# Nanobody variants against PilP

The target is the pilus assembly protein PilP from Shimia.

Target sequence: MSDKTPKHVADQATTKGAMRQRNRLTLIGVMGNEKNPYALLMTTNRRILRVKLGDNTPGGRVAAIGKDTIVLNGGGRTTTLEIPG

Starting nanobody, numbered sequentially rather than by an antibody scheme: EVQLVESGGGLVQAGGSLRLFCAASGFTVSNSLMAWLRQAPGKRREWVADIFGEGNTFYADSVKDRFTISRDNAKNTVSLQMNSLKPEDTAIYFCARYRISTGDDDTDIDSNYDYWGQGTQVTVSS

Predicted structure:
């Protein structure tokens, strides 16, 4: 993944282990319809999470879901993820 | 019923190539998140490559630039082209479909997938 995550996402980690630095999320896809979009995120442990607007994730609360992007808010930070590649 | 069946494994010399196939039934591979994994003797199962809905692919560092995952939507199959094979690639190779979670906790790698094939043996001789 090309890292375009703001540095604040890394500051949300609680330990040096997988939880802290490894709370990185990868946006894999955006699906659903315009009224009810959802996103698929992959954790560093390769778990796939289905999320919708307002859901909490290890990277923050889902603030917006675009065509190929997701915006996460947490800890006073905003992170925008794009589908890799 | 969901079924995944791997094929194409065999014995090959180091530096050689093999192509593995995974035939899926009971679901559509183009609508799913698919992966290849492998388990070497005495080791835990490890992730090798992904192919996702828009055709995005991802690879483990150990196989990057040597392996290519692809799918044939008309035949509902996933393939793994393996080139420049090394003895350390010797393993049982599994095709799997990702489980999609709504919230969740870390577990071991096997729980990330909800269906598996039976596996196909790849043996790379030196």
């Amino acid at each position: 993944m090309s890292d375009k995550t703001p540095k604040h996402v890394a500051d949300q980690a609680t330990t040096k282990g997988a939880m802290r630095q490894r709370n990185r999320l990868t946006l894999i896809g955006v699906m659903g319809n315009e009224k009810n979009p959802y996103a698929l995120l992959m954790t560093t442990n390769r778990r796939i999470l289905r999320v919708k607007l307002g859901d909490n994730t290890p990277g923050g609360r889902v603030a917006a879901i675009g065509k190929d992007t997701i915006v996460l808010n947490g800890g006073g930070r905003t992170t925008t993820l794009e589908i890799p590649g | 019923e969901v079924q995944l069946v791997e094929s194409g494994g065999g014995l090959v010399q180091a530096g050689g190539s093999l192509r593995l196939f995974c035939a899926a039934s009971g679901f559509t591979v183009s609508n799913s998140l698919m992966a290849w994994l492998r388990q070497a003797p005495g080791k835990r199962r490890e992730w090798v490559a992904d192919i996702f809905g828009e055709g995005n692919t991802f690879y483990a560092d150990s196989v990057k630039d040597r392996f290519t995952i692809s799918r044939d939507n008309a035949k509902n199959t996933v393939s793994l082209q393996m080139n420049s094979l090394k003895p350390e690639d010797t393993a049982i190779y599994f095709c799997a479909r990702y489980r999609i979670s709504t919230g969740d906790d870390d577990t071991d790698i096997d729980s990330n997938y909800d269906y598996w094939g039976q596996g196909t043996q790849v043996t790379v001789s030196s």

All structures and binding outcomes here are computed, not measured.

## 1. N112->S

N112->S in CDR3 leaves predicted binding about level, so the start remains the running best. Asparagine hydrogen-bonds to the backbone of target N45 and R46, while the shorter serine reaches only R46. The pose shifts and binder I100 leaves target L40, apparently at little cost.

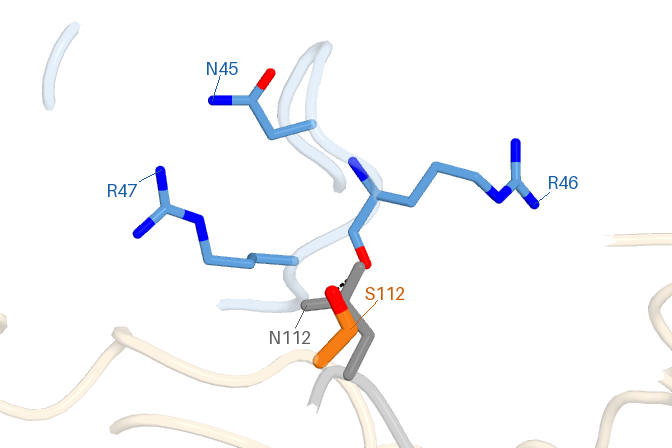
N112->S near target N45, R46 and R47, with the old side chain gray, the new one orange and target residues blue. Here and below, any dashes link polar atoms that lie close in one sampled model; some don't hold up in repeat predictions, and the text doesn't count them.

## 2. Y98->Q

Y98->Q in CDR3 underperforms in silico. Tyrosine lies against target M42 and I48 and hydrogen-bonds to R46, whereas the glutamine variant cannot be placed reliably. Glutamine can form hydrogen bonds, but probably cannot supply the ring's packing.

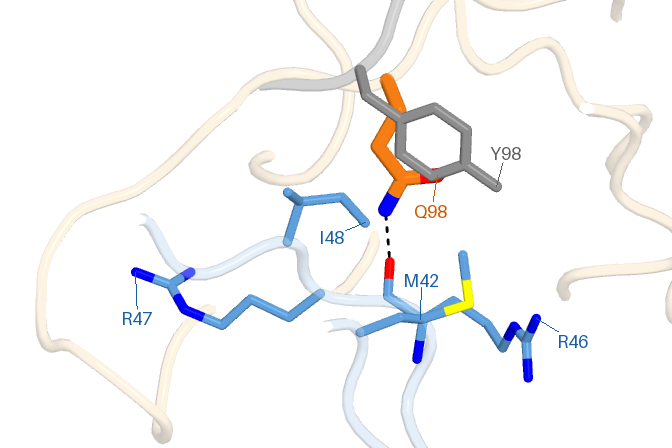
Y98->Q beside target M42, R46, R47 and I48.

## 3. F52->G

F52->G in CDR2 is predicted to weaken binding. Phenylalanine covers target I28 and M42, and with glycine no dependable pose emerges. Removing the side chain presumably leaves this hydrophobic patch uncovered.

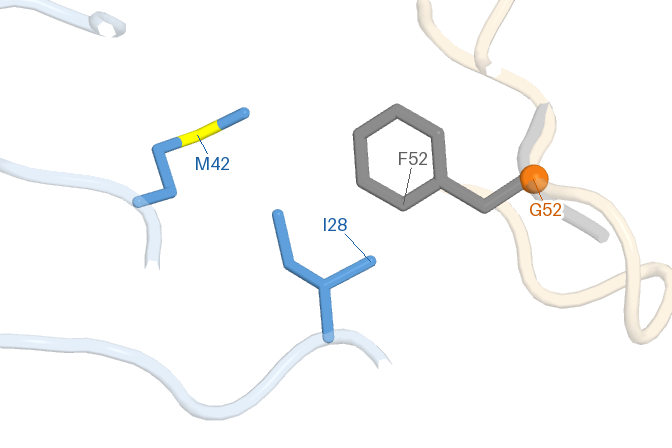
F52->G laid onto the earlier pose, with target I28 and M42.

## 4. S101->F

S101->F in CDR3 comes out ahead in the prediction and becomes the running best. Serine's hydrogen bond to target R47 gives way to packing against that arginine, while the backbone hydrogen bonds with target I48 and R50 persist.

The pose shifts: the backbone of binder I109 now bonds to target R47, binder N112 rests against the same residue, and binder I100 loses target L40. An aromatic ring suits arginine's long chain and flat tip, which may explain the gain.

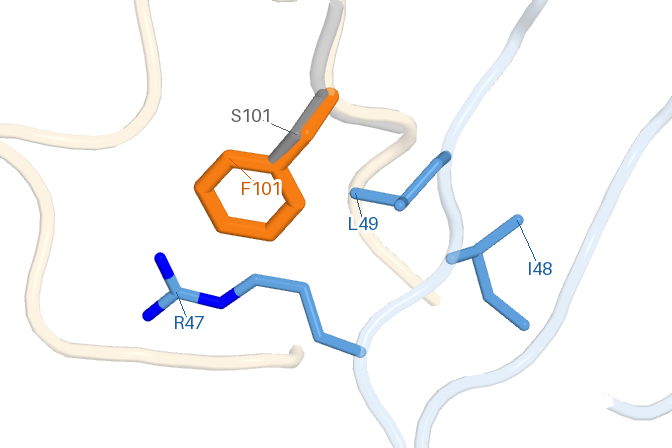
S101->F beside target R47, I48 and L49.

## 5. N112->Y

With N112->Y, the nanobody is a far poorer predicted binder. In the running best, asparagine bonds to the backbone of target N45 and sits against R47. The variant has no trustworthy pose, but the earlier tolerance of serine suggests that tyrosine is too bulky here.

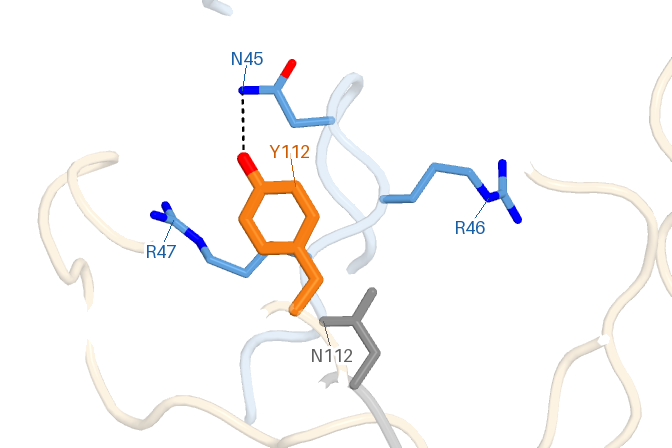
N112->Y near target N45, R46 and R47.

## 6. F101->P

F101->P comes out behind in the prediction, and its placement is uncertain. Phenylalanine leans on target R47 while its backbone pairs with I48 and R50. Proline lacks both the aromatic ring and a backbone amide hydrogen, so it likely disturbs both interactions.

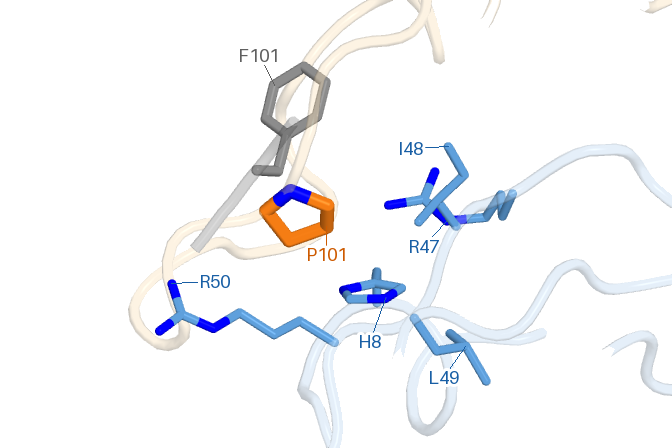
F101->P with target H8, R47, I48, L49 and R50.

## 7. D106->A

D106->A in CDR3 underperforms the running best in silico. The aspartate has no consistent target contact and the variant has no reliable pose, so contacts do not explain the loss. An effect on loop shape is one possibility.

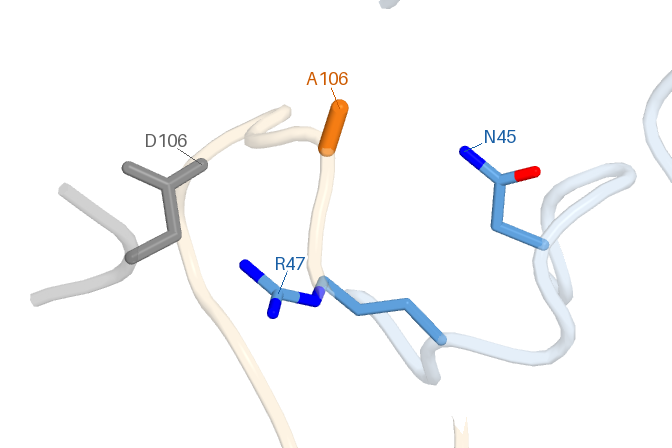
D106->A laid onto the earlier pose, with target N45 and R47.

## 8. Y113->I

Y113->I in CDR3 is predicted to weaken binding greatly. Tyrosine only grazes target R46, and the isoleucine variant finds no convincing position. So light a contact hardly accounts for the drop, and the ring may instead support the loop.

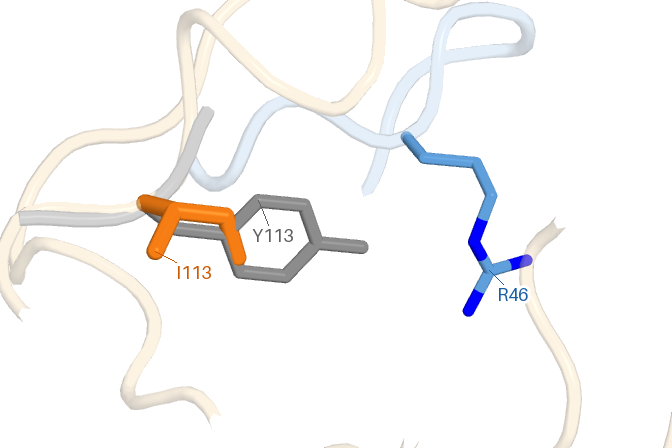
Y113->I laid onto the earlier pose, with target R46.

## 9. Y98->R

Y98->R gives a poorer predicted binder. Arginine keeps contact with target I48 and bonds to the backbone of R46, but loses tyrosine's packing on M42 and brings a positive charge close to R46. New contacts from binder N56 and F58 to target I28 do not compensate. Together with the glutamine variant, this suggests that the ring matters, with repulsion a likely added cost here.

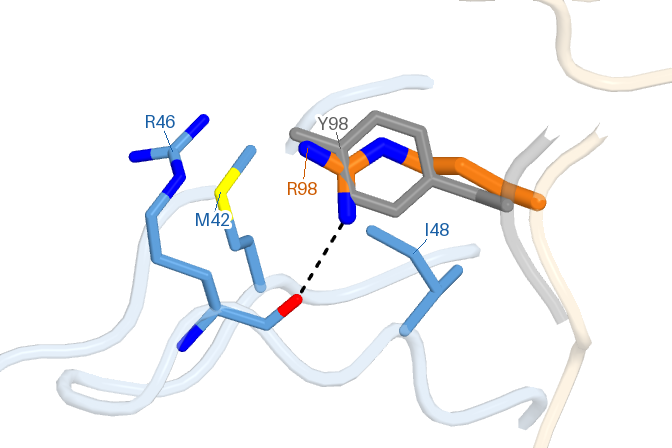
Y98->R beside target M42, R46 and I48.

## 10. D50->L

D50->L in CDR2 falls far behind in the prediction. Aspartate forms a salt bridge with target R46, and the leucine variant yields no credible pose. Leucine is roughly similar in size but uncharged, which points to the lost charge pairing.

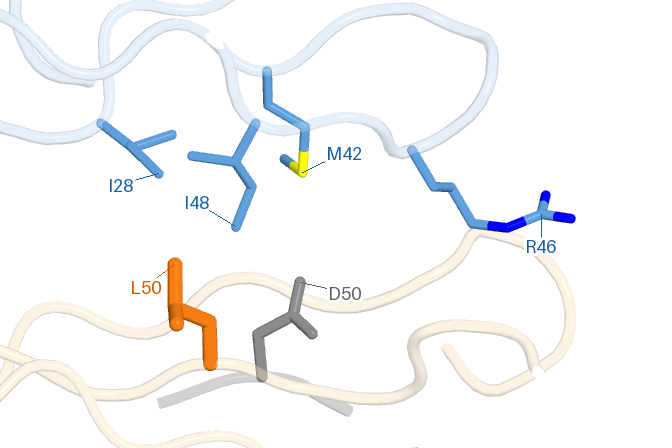
D50->L with target I28, M42, R46 and I48.

## 11. F101->E

F101->E underperforms in silico. Glutamate preserves the backbone pairing, lies along target R47 and L49, and forms a salt bridge with R47, though binder I100 loses contact with target R50. The charge pair seems worth less than phenylalanine's packing, perhaps because glutamate must shed water to form it.

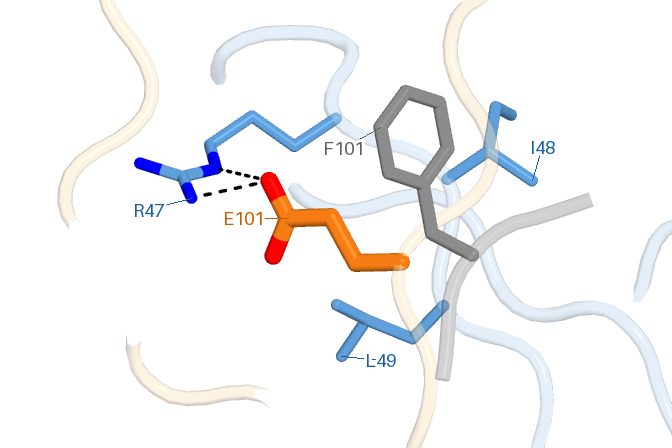
F101->E beside target R47, I48 and L49.

## 12. L33->I and S111->I

Together, L33->I in CDR1 and S111->I in CDR3 make a much poorer predicted binder. Leucine nestles against target L40 and I48, while serine only brushes target R47. The variant's binding mode is unresolved. Isoleucine's branch near the backbone might fit badly at either site, and the two effects cannot be separated.

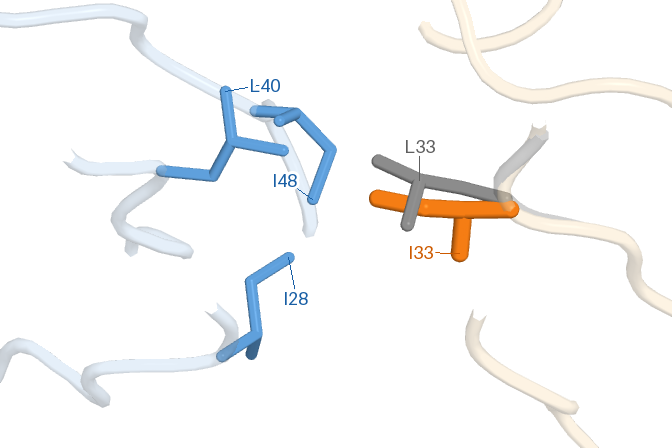
L33->I laid onto the earlier pose, with target I28, L40 and I48.

## 13. D50->G

D50->G is predicted to weaken binding sharply. Glycine cannot form the salt bridge to target R46, and the complex is again poorly defined. Since both a hydrophobic side chain and none at all fare badly, the carboxylate is probably what counts.

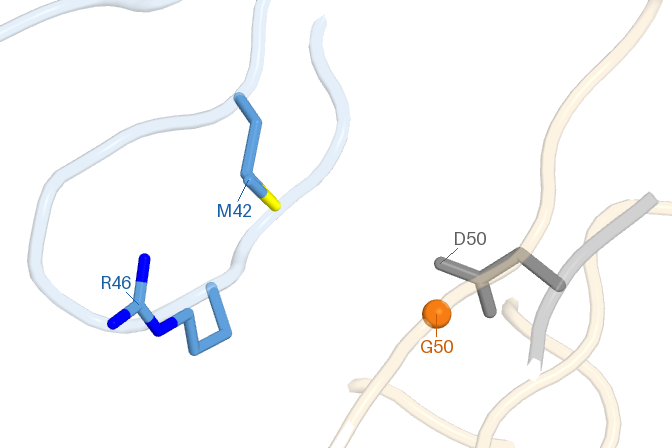
D50->G near target M42 and R46.

## 14. E54->R and T107->I

The variant with E54->R in CDR2 and T107->I in CDR3 outperforms the running best in silico, and both replacements carry forward. Glutamate has no stable target partner, whereas arginine forms a salt bridge with target D68. Position 107 makes no lasting contact either way, and binder T102 gains packing against target R50. The new charge pair is a plausible cause, but neither replacement is tested alone.

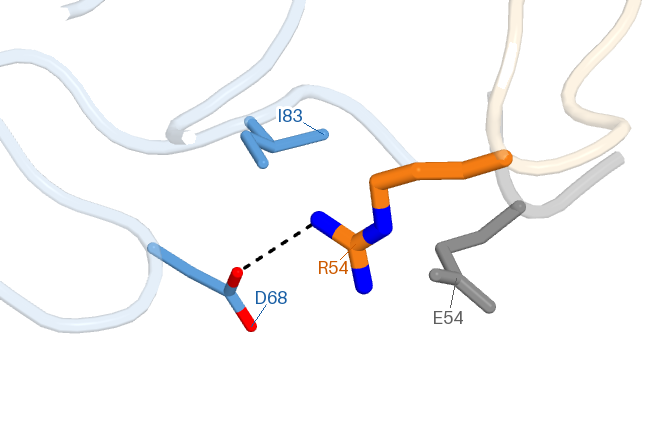
E54->R with target D68 and I83.

## 15. F101->P and I109->T

Combining F101->P and I109->T in CDR3 puts the design far behind in the prediction. Proline touches target I48, but the backbone bonds with I48 and R50 and the packing on R47 are gone. Threonine does not retain isoleucine's backbone bond to target R47.

Binder I100 and T102 also leave target R50, and binder L33 leaves target I48, although I100 gains target L40. The strand pairing appears to come undone, as proline's chemistry would suggest, but threonine may share the blame.

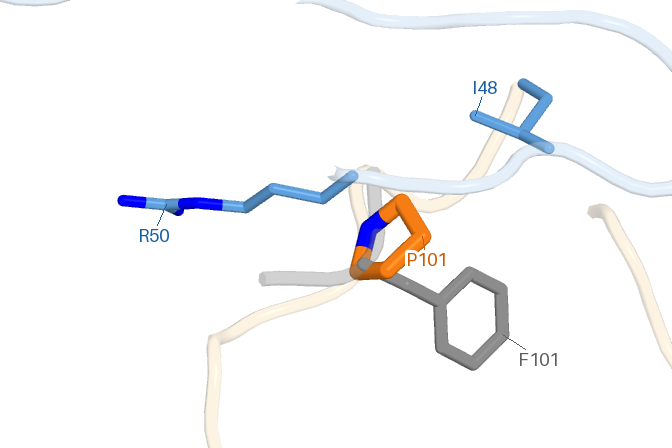
F101->P with the old binder laid onto the new pose, showing target I48 and R50.

## 16. N56->L

N56->L in CDR2 is predicted to strengthen binding greatly and becomes the running best. Asparagine only skims target I28, while leucine settles against both I28 and P84. Binder F58 also gains target I28, binder Y98 moves its packing from target M42 to R46, and binder N112 loses a hydrogen bond to target R47. A nonpolar side chain of similar size probably covers this hydrophobic patch better than an amide does.

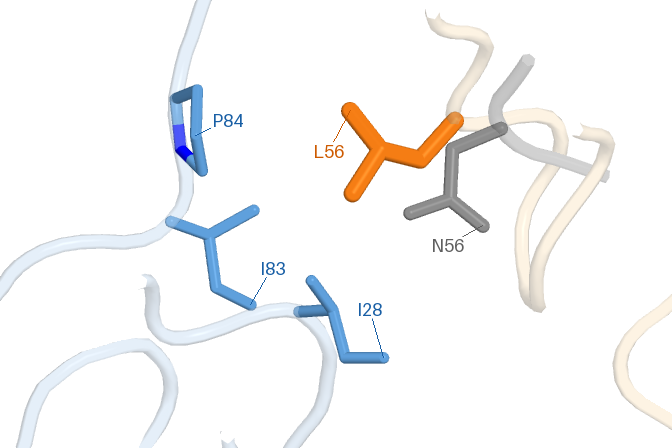
N56->L beside target I28, I83 and P84.

## 17. T102->G

T102->G in CDR3 makes no appreciable difference to predicted binding, and the running best keeps threonine. Its packing against target R50 dwindles to a glancing touch with glycine, so that contact seems to contribute little.

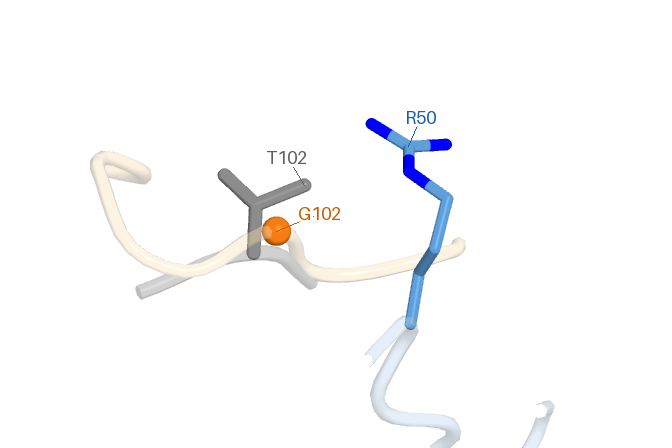
T102->G beside target R50.

## 18. F58->E and T102->E

F58->E in CDR2 with T102->E in CDR3 comes out behind in the prediction. Binder E58 forms a salt bridge with target R46 but gives up phenylalanine's packing on I28, M42 and P84. Binder E102 stays against target R50 and adds a salt bridge to it. The pose shifts, and binder Y98 returns its packing from target R46 to M42. The lost hydrophobic cover may outweigh the new charge pairs, though neither replacement is isolated.

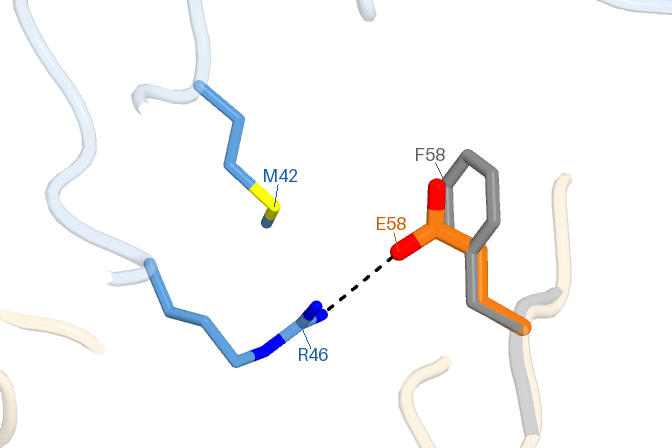
F58->E with the old binder laid onto the new pose, showing target M42 and R46.

## 19. F101->W

F101->W is a poorer predicted binder than the running best. Tryptophan retains the backbone pairing and extends the packing from target R47 to I48 and L49. These contacts do not explain the decline, though the larger ring may fit less comfortably.

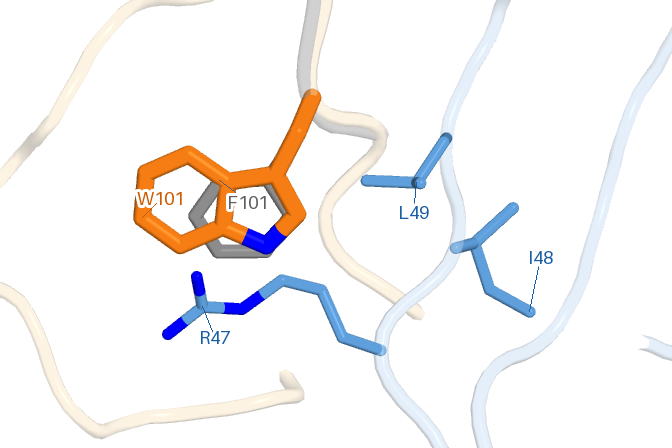
F101->W beside target R47, I48 and L49.

## The final design and what PilP wants

The overall best carries E54->R, N56->L, S101->F and T107->I. It is a far better predicted binder than the start, with a confidently modelled interface.

Final sequence: EVQLVESGGGLVQAGGSLRLFCAASGFTVSNSLMAWLRQAPGKRREWVADIFGRGLTFYADSVKDRFTISRDNAKNTVSLQMNSLKPEDTAIYFCARYRIFTGDDDIDIDSNYDYWGQGTQVTVSS

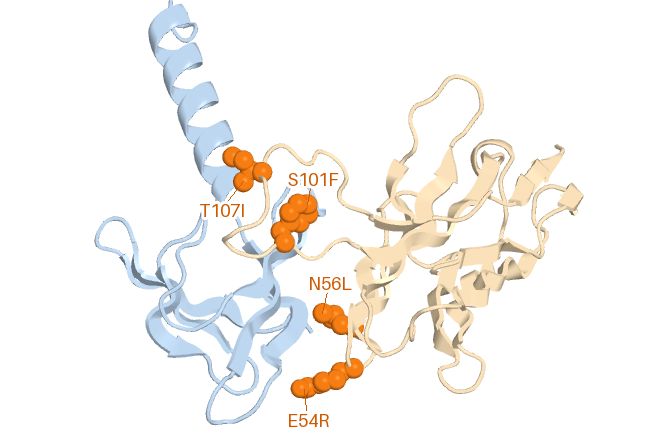
The whole final complex, with the target pale blue, the binder pale orange and side chains that differ from the start as orange spheres.

The predictions favor nonpolar cover for the target's hydrophobic surface. Binder F52, L56 and F58 share the patch formed by target I28, M42 and P84, and binder L33 covers target L40 and I48. At binder position 98, tyrosine both packs and hydrogen-bonds, and is preferred to glutamine or arginine.

Along the target strand from R47 to R50, they favor backbone pairing through binder position 101, where phenylalanine does better than serine, glutamate, tryptophan or proline. Binder position 112 suits a small polar residue that reaches the target backbone. Among charges, an aspartate at binder position 50 facing target R46 has the strongest support, and an arginine at 54 facing target D68 may help.

The predictions argue against proline in the paired strand, bulk at binder position 112, and trading aromatic packing for salt bridges. They also favor keeping binder D106 and Y113, even though these make little or no contact with the target.